Biochemist: The target is a polyketide cyclase from Burkholderiales: MTVHEAVVVSQTIDASADAVYAFASRMENLPLWASGLAAGIEQRHGHWFASSPMGQVQVAMAPANAFGVMDHDVTLPDGTTVHNAFRVTPCGDGCLLTFVVLRLEGVSQQSFEADVAHVRRDLETLKLKVGRASR

The starting design is an 88-residue minibinder: SRARRRRRFRQYRRNLFDYVRNVGREKGLDPAVVERILAAARGIRDPEALFRAVLREFYRRLGVSDDAFEEFLRGQRRWFNLILAASQ

The predicted pose of the binder on its target:
């Protein structure tokens, strides 16, 4: 049994949780803010795939829901699956994004901290895309 | 496991090399130049070091600035961590 070290990255946004969910839960919008997916994402036979110079992964988002759950599984070509907990909830007149970064086995502390910083930057980009200025 | 991590790394390297060959052909780079870039990186076993050694030189030949490359590389952090991860 393995329990991973984790950091929760949070980002407040001056938009409603429903508005942020409507944007961020759509797979076709991931390349707009998730920098590792800037090359794009495509759908084949009801499944979503992300490509990069390093290969192709499958991304499966949680079913549509009323709870702000945007959890998704990333499946590598060898079948290994990693779960990302990603949520949006009301926070005052706006909302709060939370993303759980896990330190997977074999990942150094330095690489883990870089991953946290990377996710923080992506959530900041998402804020800019969906905040009141973006309408 | 080590065996699963090694298998994942080999698949990663194959995909990276194929990407460079395919894009190099599309952009009109001399195949001999592309193969020299790949040959220079053959012994590298760290995924991020391999990515940097191959794609920095490759993108330079395509006119991509070092700053733009570093920004792109930062976006690949989650990918590198997945490649490094032990089997779950």
């Amino acid at each position: 049994m393995t329990v991973h070290e984790a950091v929760v990255v949070s980002q407040t946004i001056d938009a409603s949780a429903d508005a942020v969910y409507a944007f961020a839960s759509r797979m076709e919008n991931l390349p707009l803010w998730a920098s590792g997916l800037a090359a794009g994402i495509e759908q084949r036979h009801g499944h979503w795939f992300a490509s990069s110079p390093m290969g192709q992964v499958q991304v499966a988002m949680a079913p549509a829901n009323a709870f702000g759950v945007m959890d998704h599984d990333v499946t590598l070509p060898d079948g290994t699956t990693v779960h990302n907990a990603f949520r949006v909830t009301p926070c005052g007149d706006g909302c709060l994004l939370t993303f759980v970064v896990l330190r997977l086995e074999g990942v150094s502390q330095q690489s883990f901290e870089a991953d946290v910083a990377h996710v923080r930057r992506d959530l900041e980009t998402l804020k800019l895309k969906v905040g009141r200025a973006s309408r | 496991s080590r065996a699963r991590r090694r298998r994942r790394f080999r698949q990663y390297r194959r995909n990276l090399f194929d990407y460079v060959r395919n894009v190099g052909r599309e952009k009109g780079l001399d195949p001999a130049v592309v193969e020299r870039i790949l040959a220079a990186a053959r012994g590298i076993r760290d995924p991020e070091a391999l990515f940097r050694a191959v794609l920095r030189e490759f993108y330079r030949r395509l006119g991509v600035s070092d700053d733009a490359f570093e920004e792109f590389l930062r976006g690949q952090r989650r990918w590198f961590n997945l490649i490094l991860a032990a089997s779950q």

How does it sit?

Structural biologist: All structures and binding effects here are computed, and none is measured. Binder helices 1, 3 and 4 gather around the target's P53 and M54 loop. Helix 1 also forms salt bridges with target D78, while R78 on helix 4 pairs with target D115 and hydrogen-bonds to target N84.

Biochemist: Call the best design so far the reference. What does N15->H/F80->L do to the binder?

Structural biologist: N15 in helix 1 rests against target G55, and F80 in helix 4 against target M54. The pair is predicted to boost binding and becomes the reference. H15 spans target M54, G55 and P77, while L80 has no stable contact. The histidine's broader coverage may help, though neither mutation is tested alone.

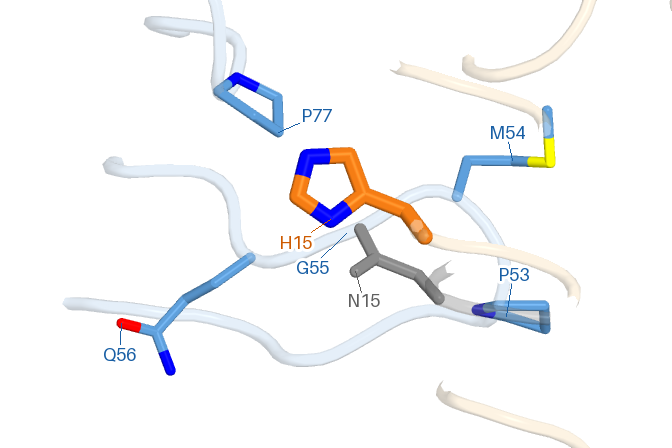
N15->H near target M54, G55 and P77, with the old side chain gray, the new one orange and target residues blue. Only one of the repeated predictions is pictured each time, with dashes for its possible hydrogen bonds; a bond that most other predictions lack is treated as absent in the text.

Biochemist: What about Y19->W?

Structural biologist: Y19 in helix 1 lies against target S52 and P53. Predicted binding is essentially unchanged, so tyrosine stays. Tryptophan touches the same residues, suggesting that either aromatic face can cover the proline.

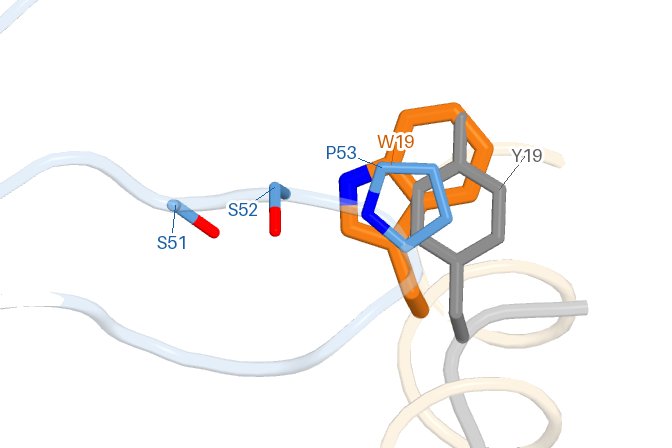
Y19->W beside target S51, S52 and P53.

Biochemist: And Y19->L/G75->H?

Structural biologist: Y19 covers that same patch, and G75 in helix 4 grazes target S35, G36 and H118. This design is predicted to diminish binding sharply. It cannot be placed reliably, so the cause is uncertain: perhaps the lost aromatic ring, perhaps crowding where glycine sat.

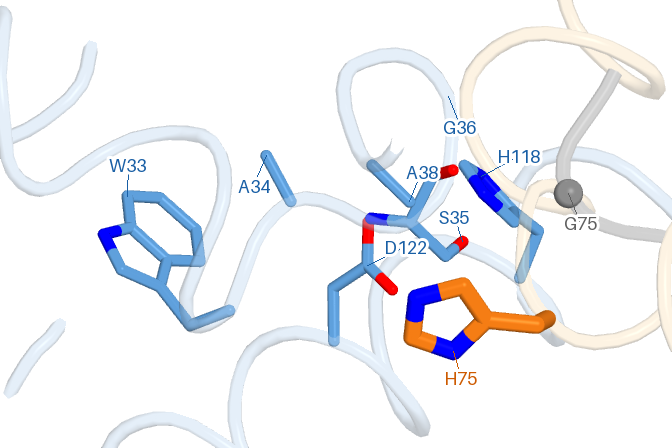
G75->H laid onto the reference pose, near target S35, G36 and H118.

Biochemist: How does Y19->R fare?

Structural biologist: Replacing only the ring over target S52 and P53 is predicted to diminish binding greatly. No dependable pose emerges, but a flexible, charged side chain is plausibly a poor cover for proline.

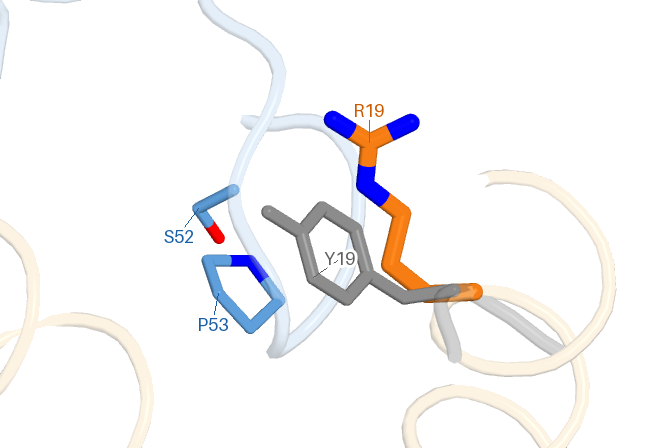
Y19->R laid onto the reference pose, beside target S52 and P53.

Biochemist: What happens with R8->H/W79->L/L82->A?

Structural biologist: R8 in helix 1 forms a salt bridge with target D78. In helix 4, W79 hydrogen-bonds to the target's G36 backbone and touches its L37, V57 and V74, while L82 meets target L76 and V82. Together the mutations are predicted to boost binding, and all carry forward. H8 hydrogen-bonds to target D78, L79 meets target M54 and V57, and A82 makes only glancing contact. Smaller side chains may let helix 4 settle better, but the credit cannot be divided.

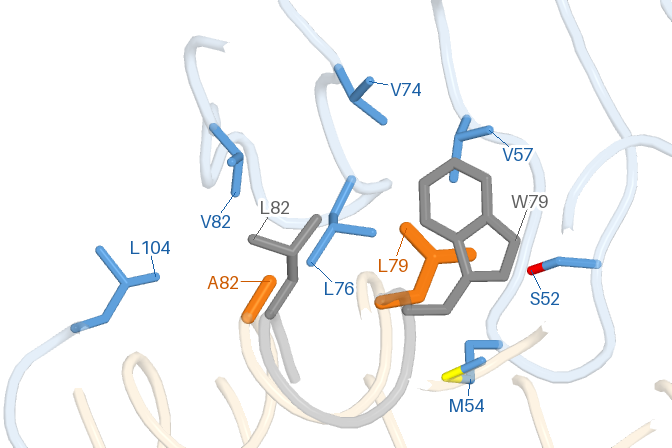
W79->L/L82->A among target M54, V57, V74, L76 and V82.

Biochemist: And L84->I?

Structural biologist: L84 in helix 4 only brushes target S111. Isoleucine is predicted to boost binding and joins the reference. It rests against target V107, probably because branching nearer the backbone puts nonpolar surface within reach of that valine.

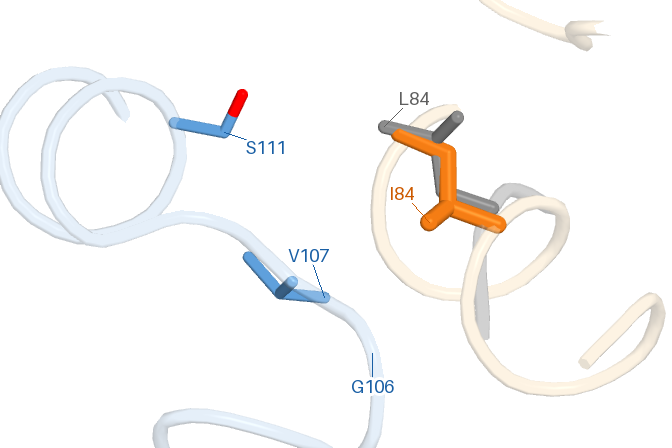
L84->I near target G106, V107 and S111.

Biochemist: What of L16->F/Y19->F/E71->H?

Structural biologist: L16 in helix 1 touches target P53 and shares a backbone hydrogen bond with it, Y19 covers target S52 and P53, and E71 in helix 4 pairs with target R121. The combination is predicted to diminish binding. Both phenylalanines still touch the proline, but the hydrogen bond and salt bridge disappear, as does binder L55's contact with it. Any of these losses could contribute.

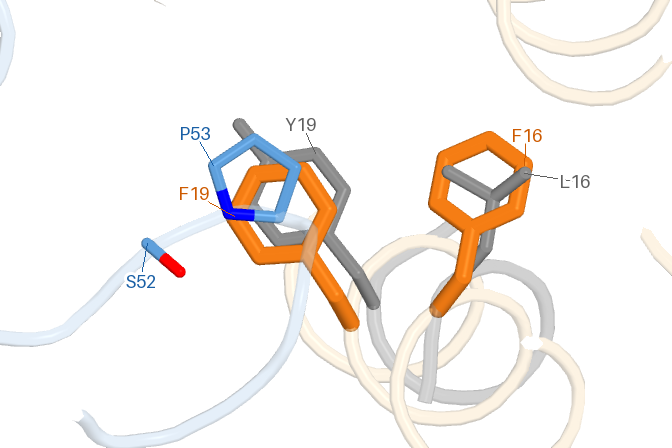
L16->F/Y19->F beside target S52 and P53.

Biochemist: And E71->I by itself?

Structural biologist: This removes the glutamate paired with target R121. Predicted binding holds about level, and the reference keeps E71. Isoleucine finds no lasting contact, so the salt bridge seems dispensable, which points toward the phenylalanines in the previous design.

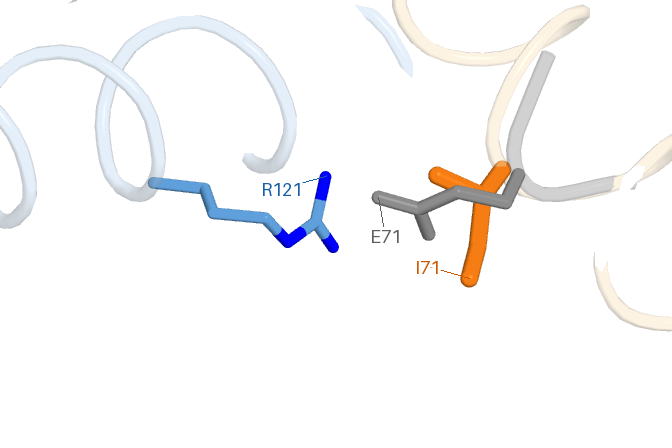
E71->I near target R121.

Biochemist: What does Y19->M do?

Structural biologist: Again the ring against target S52 and P53 goes. The swap is predicted to diminish binding severely. Methionine keeps only the proline contact, and binder R77 loses its hydrogen bond to target S111. Hydrophobicity alone seems insufficient here, and a flat ring probably matters.

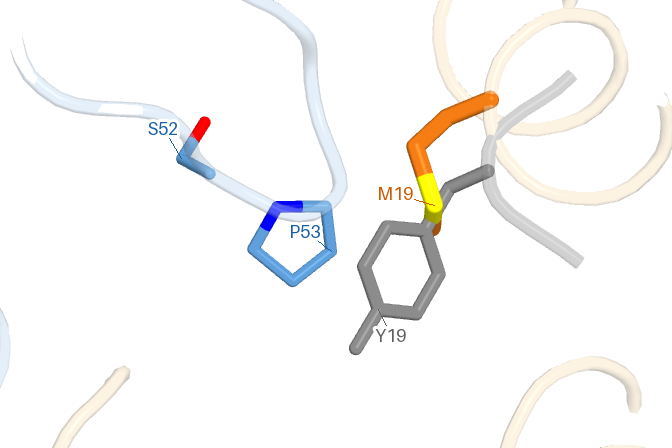
Y19->M beside target S52 and P53.

Biochemist: How about F51->Y/R77->Y?

Structural biologist: F51 in helix 3 contacts target P53 and M54. R77 in helix 4 hydrogen-bonds to target S111 and lies along its A114 and D115. These mutations are predicted to diminish binding steeply, leaving no trustworthy pose. A buried hydroxyl or the loss of arginine's polar contact could be responsible.

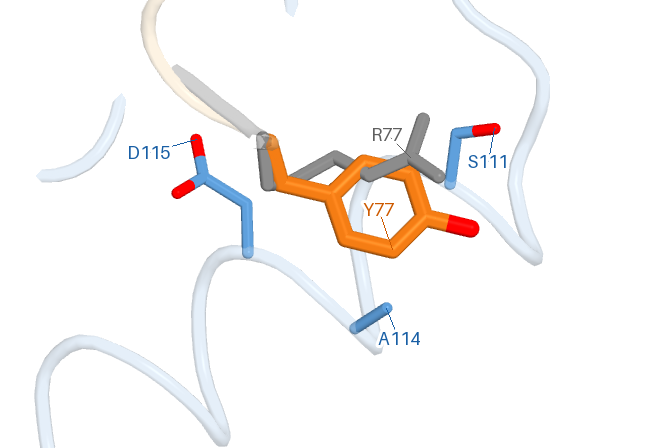
R77->Y near target S111, A114 and D115.

Biochemist: And R74->A/L79->R/N81->E, all in helix 4?

Structural biologist: R74's backbone hydrogen-bonds to target H118, and L79 nestles among target M54, V74 and L76. N81 touches target V107 and hydrogen-bonds to the target's S111 backbone. The set is predicted to diminish binding drastically. Its placement is uncertain, but putting a charge into leucine's nonpolar surroundings is one plausible cost.

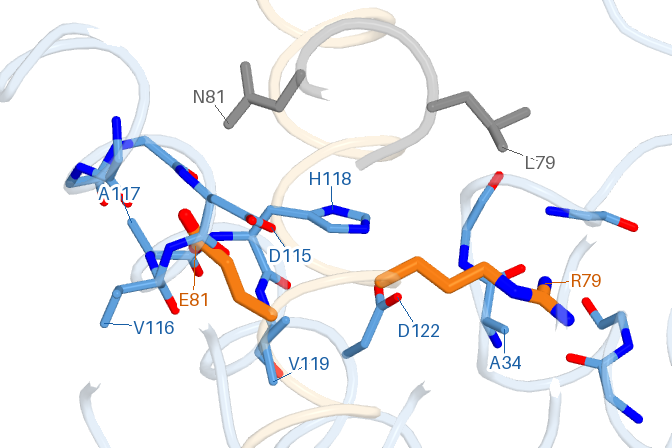
L79->R/N81->E laid onto the reference pose, with target residues including L37, D115 and H118.

Biochemist: What comes of I83->V?

Structural biologist: I83 in helix 4 touches target M54 and L76. Trimming it is predicted to boost binding, so valine enters the reference. V83 retains the methionine contact, and binder N81 now also leans on target S111. The helix may seat more comfortably, though the contacts do not clearly explain the gain.

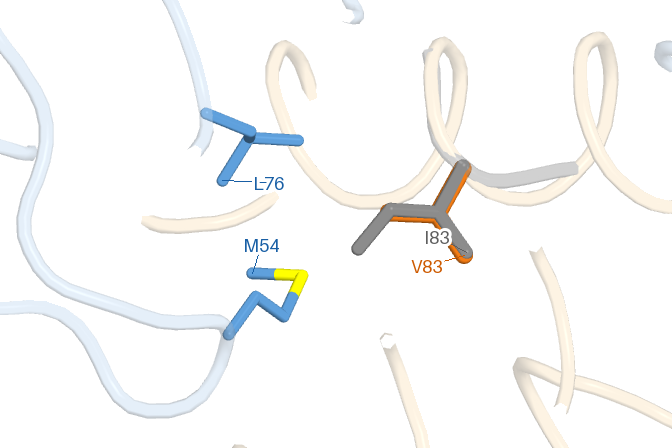
I83->V beside target M54 and L76.

Biochemist: And I84->L?

Structural biologist: I84 rests on target V107. Restoring leucine is predicted to diminish binding, and isoleucine stays. Leucine makes no persistent contact, supporting the idea that shape matters here even at equal size.

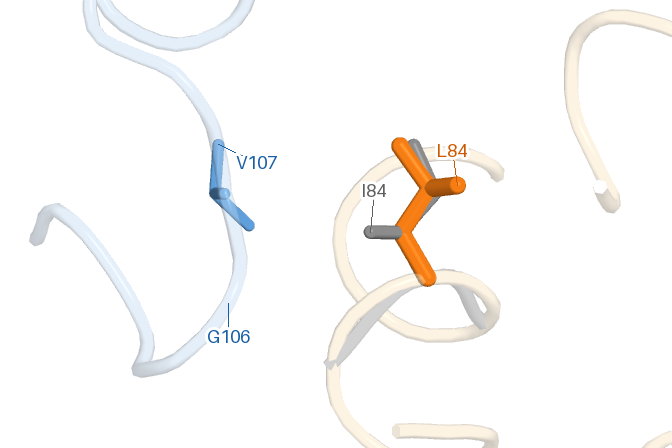
I84->L near target G106 and V107.

Biochemist: What about L16->F/E48->R?

Structural biologist: L16 holds target P53 through packing and a backbone hydrogen bond, while E48 in helix 3 skims target S111. This pair is predicted to diminish binding heavily, with no reliable pose to inspect. Both designs containing F16 lose ground, hinting that the ring fits poorly, but neither isolates it.

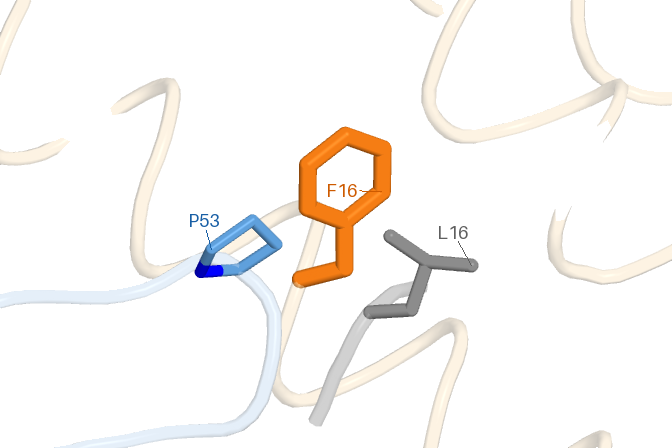
L16->F beside target P53.

Biochemist: How does R78->Y fare?

Structural biologist: R78 pairs with target D115, hydrogen-bonds to target N84 and lies against target F99, H118 and V119. Tyrosine is predicted to diminish binding. It still hydrogen-bonds to target N84 but shifts toward target V74 and V82. That packing apparently cannot replace the salt bridge and arginine's other contacts.

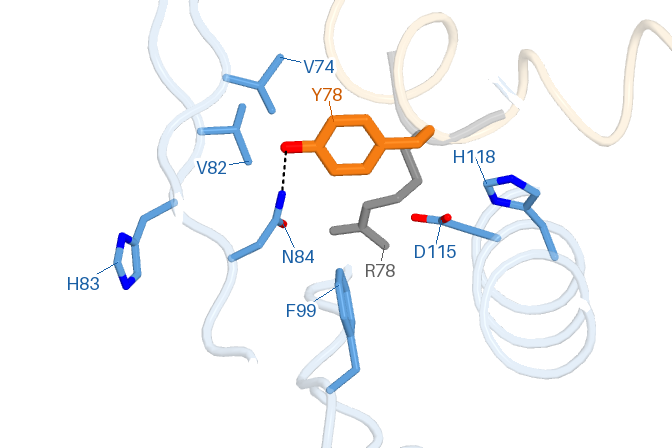
R78->Y among target V74, V82, N84 and D115.

Biochemist: And F72->V/R78->L/Q88->A?

Structural biologist: F72 in helix 4 touches target P53, R78 has the network just described, and Q88 at the binder's tip grazes target G106. This design is predicted to diminish binding. V72 loses the proline, L78 meets only target V82, and A88 makes scant contact. Losing arginine again is a likely cost, though the missing ring may also count.

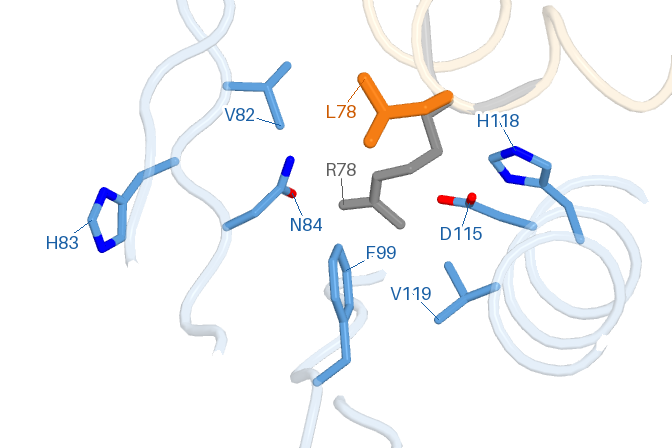
R78->L among target V82, N84, F99 and D115.

Biochemist: Which design is best overall?

Structural biologist: The one carrying R8->H/N15->H/W79->L/F80->L/L82->A/I83->V/L84->I. That combination is predicted to boost binding greatly over the start, with a confidently modelled interface.

Its sequence is: SRARRRRHFRQYRRHLFDYVRNVGREKGLDPAVVERILAAARGIRDPEALFRAVLREFYRRLGVSDDAFEEFLRGQRRLLNAVIAASQ

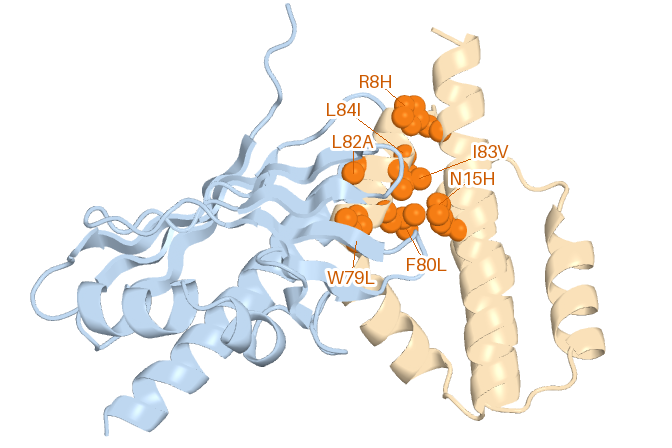
The final complex, with the target pale blue, the binder pale orange and side chains that differ from the start as orange spheres.

Biochemist: So what does this target want from a binder?

Structural biologist: The predictions favor a largely nonpolar cradle around target P53 and M54, with tyrosine or tryptophan at binder position 19, alongside L16, F51 and F72. They favor arginine at 78, facing target D115 and N84, valine at 83 against target M54, and isoleucine at 84 against target V107. Binder H8, H15, L79, L80 and A82 are supported only in combination, and E71's salt bridge looks optional.

They disfavor methionine or arginine at 19, tyrosine at 78 and leucine at 84. More tentatively, because other mutations accompany them, they argue against leucine at 19 or 78, phenylalanine at 16, bulk at 75 and a charge at 79.